# Minibinder mutations against a Planctomycetota O-acetyl-ADP-ribose deacetylase

Target, O-acetyl-ADP-ribose deacetylase (possibly a single domain): MQINIQVGDVLEVAADVLISTANPWLNLSGGVNGAILSAVGPPIQEELHAHLRSQGISSVPAGTVVQSSSGNLPFDCILHAVAIDPFYDSTVDLVRHTVVTALELAIKAGATTISTPTLATGYGPMSIADFGTAVAPLASESRFDGLSLTIVVRSEEHRSELSEAISVAQTQT

Starting binder and first template: SRREELLAKLERAIERLARMLKNGLIDEDDFRFLLRKVKEHYRRETGEDPDEFDDSFREMVEEALENA

Co-folded model of the target and the binder:
């Protein structure tokens, strides 16, 4: 899998699918979530809540990924990745497993290009470097060959931090 | 103990929500909703009401709402 890093707004970086942050209640609130809700409107929130109702649950486990429509955003669909537990806590292993689940769903949806913010960094305990540590091993996994993952960060400082963390994690294998 | 661990996790979660509100990542309606959900989860796991145990926790929530 090719990993790219861009500085910008993740909602403006077109791809076949977008990975987005989510909480266990699938309530679109603030950050990338809130920007999605503002851009697409209430029907996307209803899609996520309908998912909960169809399973008879009030929350999803940490590591769950739920697909929705994307409205006018430049993606075929959105993959809502729950990379935090009900206390907004996380780990490198939870983030990695959540990204793996999202990439498997992206493949199933016929996607080859994927855009994502860093997960569990604004809404959780993860640093940018921790996210880099989580995703770096996935670049060499043969099941993800032919995919292009673009990680979109808000600043050059974050891009440099993420790039360094990925480089360090790849040399430790 | 498990109870002490879950209380510490609840306190950190509320600190995260308060910072998100202060930094403008969530609005007050979202903060109140998410706070309610985190407290409900704690109550389901422990059988206890977190508002009964920690004056600093209550002060943290009140400060976050005043600064929103």
């Amino acid at each position: 899998m090719q990993i790219n890093i861009q500085v910008g707004d993740v909602l403006e970086v077109a791809a076949d699918v977008l990975i987005s942050t989510a909480n266990p209640w699938l309530n679109l609130s603030g950050g990338v979530n809130g920007a999605i809700l503002s851009a697409v409107g209430p029907p996307i929130q209803e899609e996520l809540h309908a998912h909960l109702r169809s399973q008879g649950i009030s929350s999803v486990p940490a590591g769950t990924v739920v697909q929705s429509s994307s409205g006018n955003l430049p993606f075929d669909c959105i993959l809502h990745a729950v990379a935090i537990d009900p206390f907004y806590d996380s780990t490198v292993d939870l983030v990695r497993h959540t990204v793996v689940t999202a990439l498997e769903l992206a493949i199933k949806a016929g996607a080859t290009t994927i855009s994502t913010p860093t997960l569990a960094t604004g809404y959780g305990p993860m640093s940018i470097a921790d996210f880099g540590t989580a995703v770096a091993p996935l670049a060499s996994e043969s099941r993800f060959d032919g995919l292009s993952l673009t990680i979109v960060v808000r600043s050059e400082e974050h891009r440099s931090e993420l790039s360094e963390a990925i480089s360090v994690a790849q040399t430790q294998t | 103990s498990r109870r002490e661990e879950l209380l510490a996790k609840l306190e950190r979660a509320i600190e995260r929500l308060a910072r998100m509100l202060k930094n403008g990542l969530i609005d007050e309606d979202d903060f109140r909703f998410l706070l309610r959900k985190v407290k409900e989860h704690y109550r389901r796991e422990t059988g206890e009401d977190p508002d009964e145990f920690d004056d600093s926790f209550r002060e943290m929530v009140e400060e976050a709402l005043e600064n929103a």

All complexes were modelled, and the binding outcomes were predicted from them rather than measured.

## Helix 1 and the target's F87 loop

K9F replaced a lysine in binder helix 1 that lay against target F87. The K9F form was predicted to perform on a par with the template and was not kept. F9 also met F87, but binder L10 and A13 lost that contact, so the ring may merely have redistributed the packing.

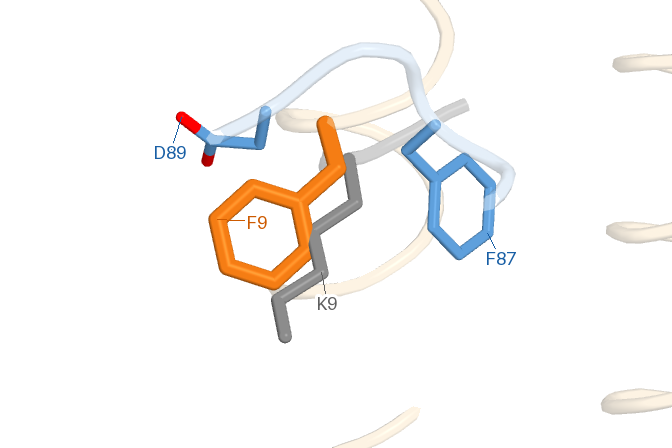
K9F with target F87 and D89, showing the old side chain in gray, the new in orange and target residues in blue. Dashes in these pictures mark polar contacts in a single prediction; the text counts only contacts that most of the models share.

K9R exchanged the same lysine beside target F87 for arginine. It made for a better predicted binder and became the template. R9 retained F87 and formed salt bridges with target D85 and D89. Its broad guanidinium group probably engaged these carboxylates as neither lysine nor phenylalanine had.

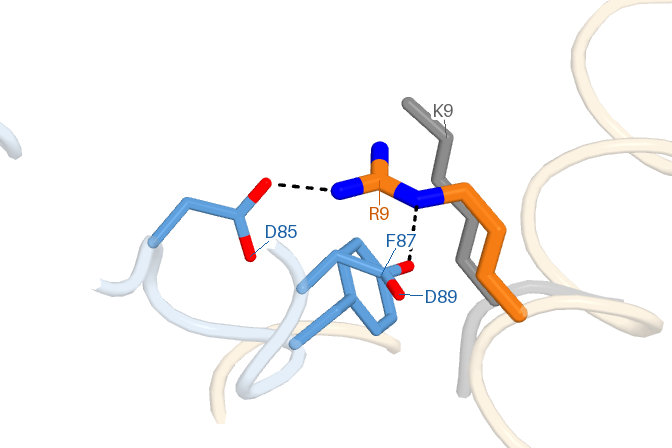
K9R with target D85, F87 and D89.

R19V altered a helix 1 residue with no consistent target contact. On this prediction, it would make binding weaker, and it was discarded. V19 also stayed clear of the target, while binder R16 and L17 lost interactions with target Y123. Valine's low helix propensity may have unsettled these neighbours.

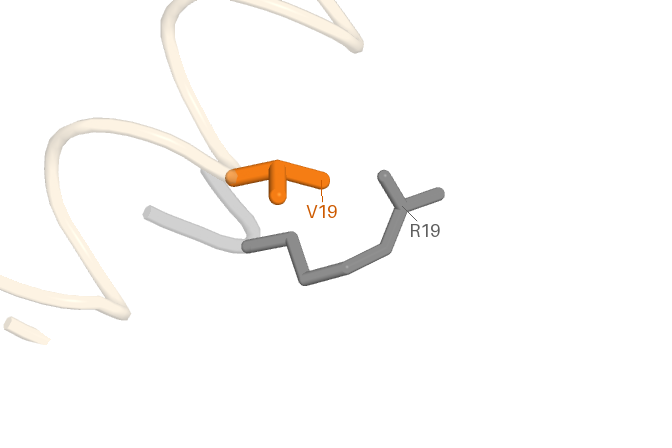
R19V, with no target residue close enough to draw.

## Binder loops and the target's N27–G31 segment

S56E changed a binder loop serine outside the interface. The S56E form matched the template in the prediction and was not adopted. E56 found no target partner, and contacts gained and lost elsewhere apparently balanced out.

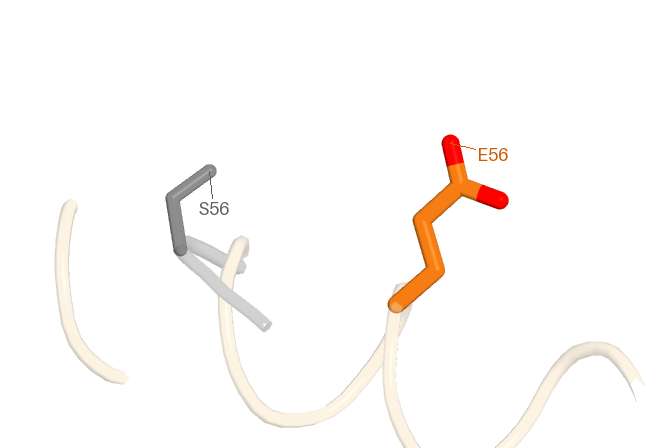
S56E, with the old binder superimposed on the new pose and no target residue nearby.

D30N neutralized a helix 2 aspartate that touched target S29 and hydrogen-bonded to the backbone of target G30. It made for a better modelled binder and was carried forward. N30 still touched S29, but now bonded to its backbone and to target N27. An amide can both donate and accept hydrogen bonds, which probably suited this polar, uncharged loop.

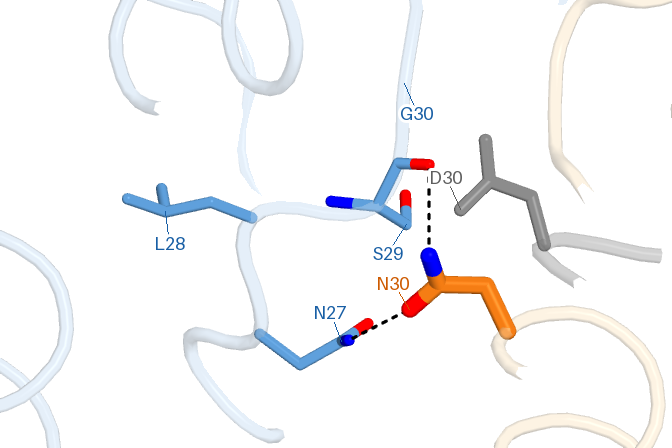
D30N with target N27, L28, S29 and G30.

F33E replaced a helix 2 ring resting on target N27. On this prediction, it would make binding far weaker, so F33 stayed. E33 only grazed N27, and binder N30 lost its hydrogen bond to that residue. The ring may have positioned and sheltered N27 in a way that a flexible, charged side chain could not.

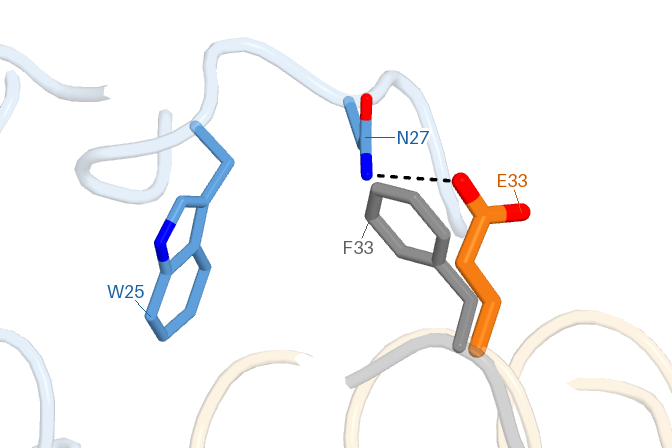
F33E with target W25 and N27.

L25V shortened a binder loop residue that touched target Y123 and shared a backbone-to-backbone hydrogen bond with target G31. The L25V form was computed to perform like the template and was set aside. V25 lost the bond but contacted target G30 and Y123, which perhaps compensated.

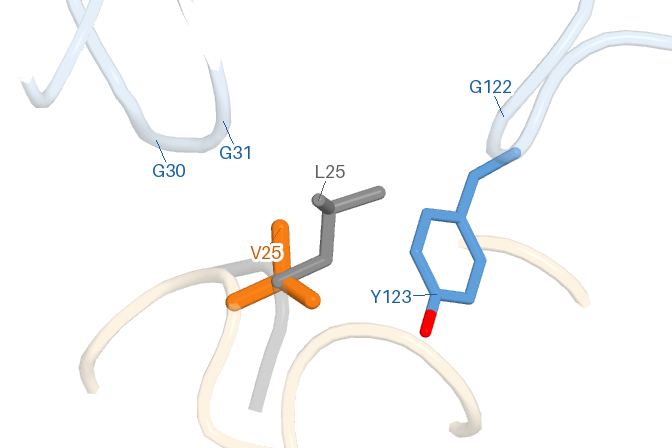
L25V with target G30, G31, G122 and Y123.

## The contacting helices and helix 3

E66A removed a helix 3 carboxylate that did not engage the target. It made for an essentially unchanged predicted binder and was not retained. A66 likewise had no partner, and the interface stayed as it was.

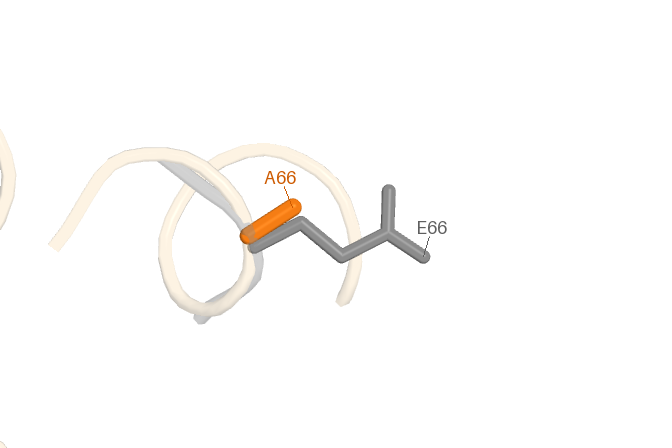
E66A, with no target residue in range.

Y42V removed a helix 2 ring that leaned on target F87. On this prediction, binding would be little different, and Y42 stayed. V42 still reached F87 while several other contacts shifted, suggesting that a small hydrophobic group sufficed here.

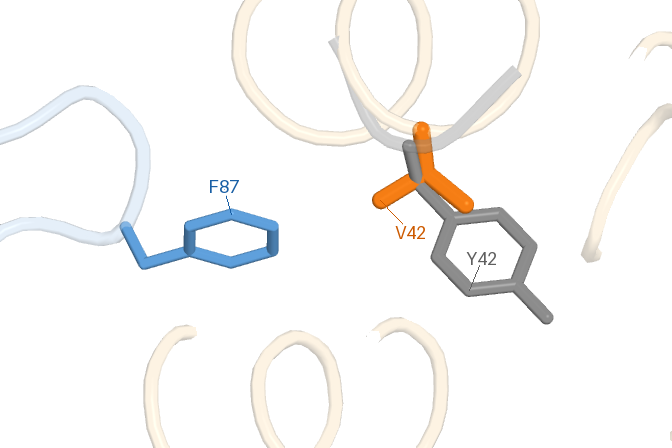
Y42V with target F87.

R16Q replaced a helix 1 arginine that contacted target Y88, Y123 and G124 and hydrogen-bonded to the Y88 backbone. The R16Q form was predicted to perform worse than the template and was dropped. Q16 kept contact with Y88 and G124, lost Y123 and bonded to the backbone of target G122 instead. Binder N30 also lost its bond to target N27. Arginine's length probably bridged the two tyrosine-bearing loops more effectively.

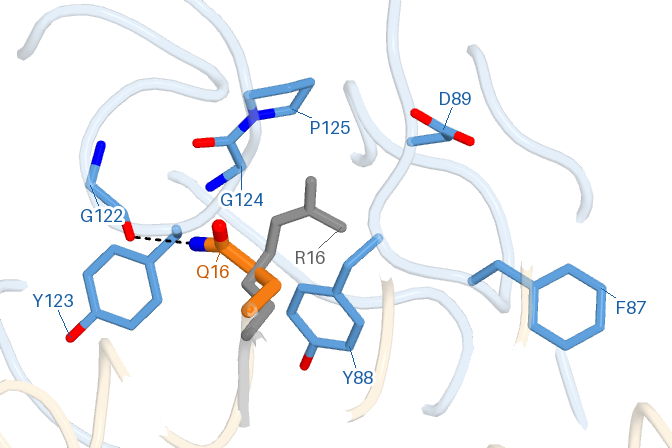
R16Q with target F87–D89 and G122–P125.

N30H replaced the helix 2 amide bonded to target N27 and the S29 backbone. It made for a worse predicted binder, so N30 remained. H30 bonded to the side chain and backbone of S29 and touched target G30, but the N27 bond disappeared, as did that between binder L25 and target G31. Of the residues tried here, only asparagine bonded to N27, which may explain its advantage.

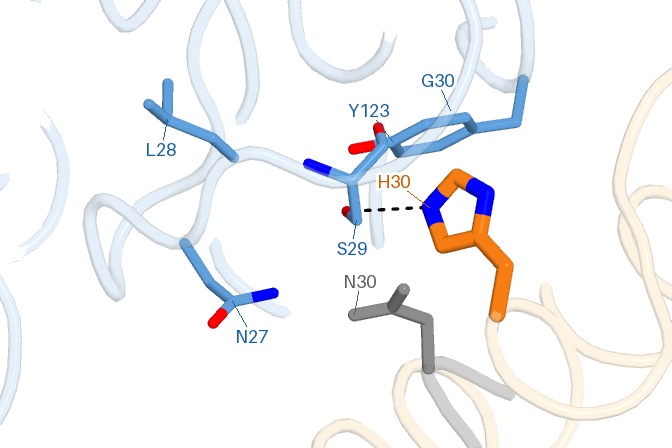
N30H with target N27–G30 and Y123.

H41V changed a helix 2 histidine lying against target P86 and F87. On this prediction, binding would be much the same, and the template stood. V41 preserved both contacts, which therefore seemed to depend on simple packing rather than imidazole chemistry.

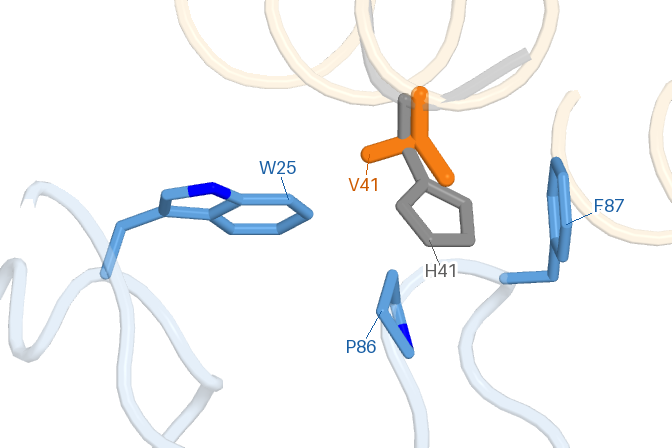
H41V with target W25, P86 and F87.

R58D reversed the charge of a helix 3 residue that made no lasting target contact. The R58D form was predicted to outperform the template and replaced it. D58 did not engage the target either, and the contacts did not explain the gain. An effect on overall charge or on the binder's own fold was possible.

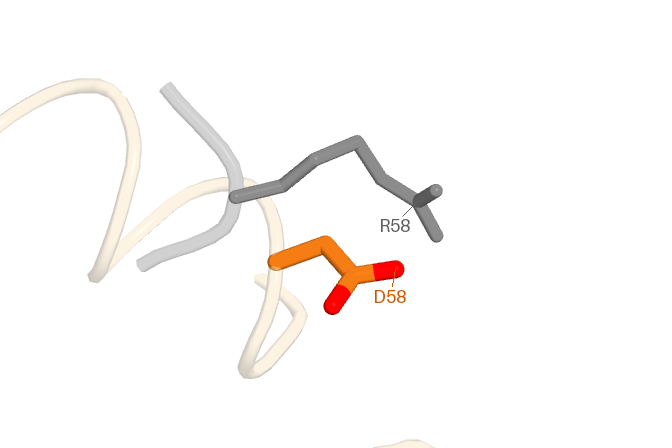
R58D, with no target residue near enough to show.

## The interface rim and its surroundings

N23D added a charge at a binder helix 1 position with no regular target partner. It made for a comparable modelled binder and was not kept. D23 formed no new contacts, presumably remaining exposed to solvent.

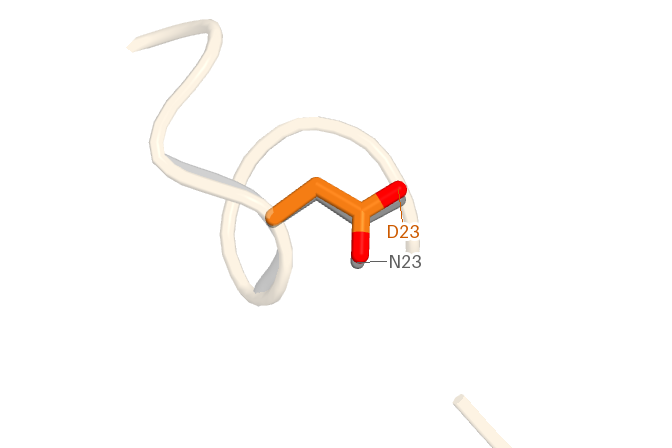
N23D, with no target residue nearby.

I14V trimmed a helix 1 side chain outside the contact surface. On this prediction, binding would hardly differ, and I14 stayed. V14 made no target contact, and binder R16 lost touch with target P125 at no apparent cost.

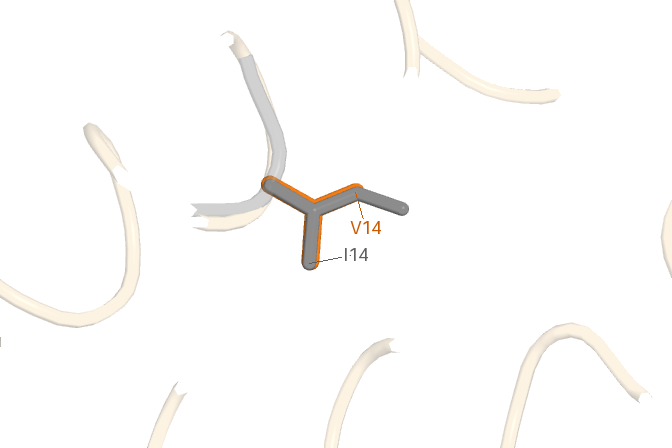
I14V, with no target residue in range.

L6Q made polar a helix 1 residue that only brushed target F87. The L6Q form was expected to perform about as well as the template and was not adopted. Q6 remained at the fringe of F87, probably too marginal a contact for its chemistry to matter.

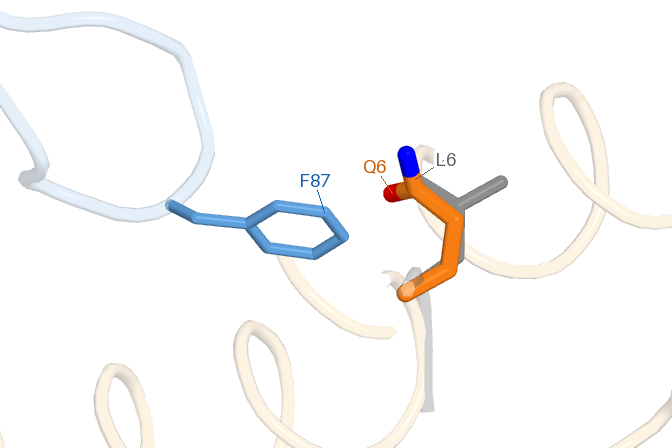
L6Q with target F87.

K22V removed a helix 1 charge that had no stable target partner. It left the predicted binding essentially unchanged and was set aside. V22 neither met the target nor altered other contacts, suggesting a minor role for this position.

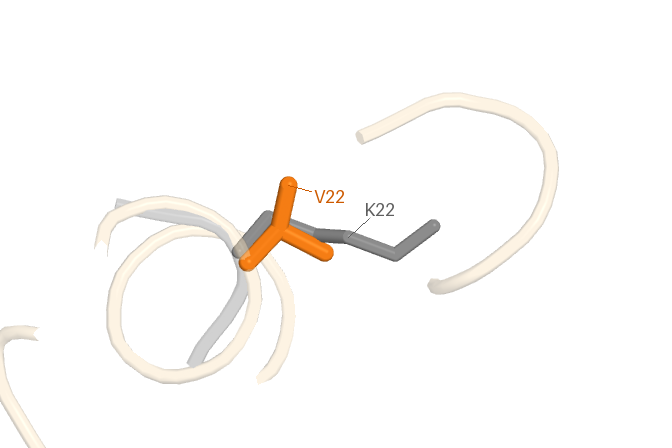
K22V, with no target residue close by.

L25Y enlarged the binder loop residue whose backbone bonded to target G31. On this prediction, binding would be about the same, so L25 stayed. Y25 lay against target G30, G31 and Y123, and binder R19 and N23 also reached Y123. Loss of the backbone bond and of some packing by binder R16 and L34 may have cancelled these gains.

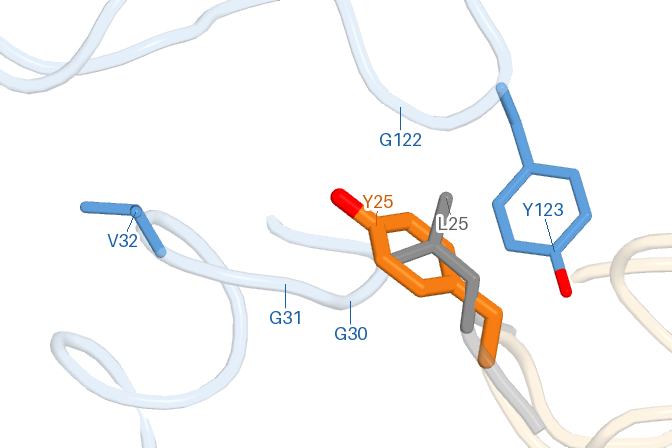
L25Y with target G30, G31, V32, G122 and Y123.

## The whole interface

The best design, K9R+D30N+R58D, was predicted to bind far better than the starting binder, and its interface was modelled with confidence.

Final sequence: SRREELLARLERAIERLARMLKNGLIDEDNFRFLLRKVKEHYRRETGEDPDEFDDSFDEMVEEALENA

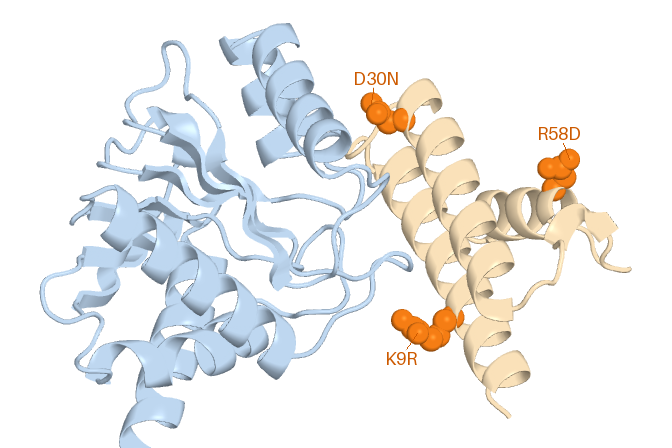
The final complex, with the target in pale blue, the binder in pale orange and the K9R+D30N+R58D side chains as orange spheres.

The predictions favored a largely hydrophobic surface around the target's aromatic loop residues. Binder L10, A13, V38, H41 and Y42 surrounded target F87, while binder L17, M20 and L34 met target Y88. Valine was tolerated at binder position 41 or 42, and valine or tyrosine at 25, without benefit.

Other binder positions were more selective. The models favored arginine at 9 to pair with target D85, arginine at 16 to span target Y88 and Y123, and asparagine at 30 with phenylalanine at 33 to engage target N27. Away from the interface, they preferred aspartate to arginine at 58. They argued against shortening binder R16 to glutamine, placing histidine or aspartate at 30, introducing valine at 19 and, most strongly, exchanging the F33 ring for a carboxylate.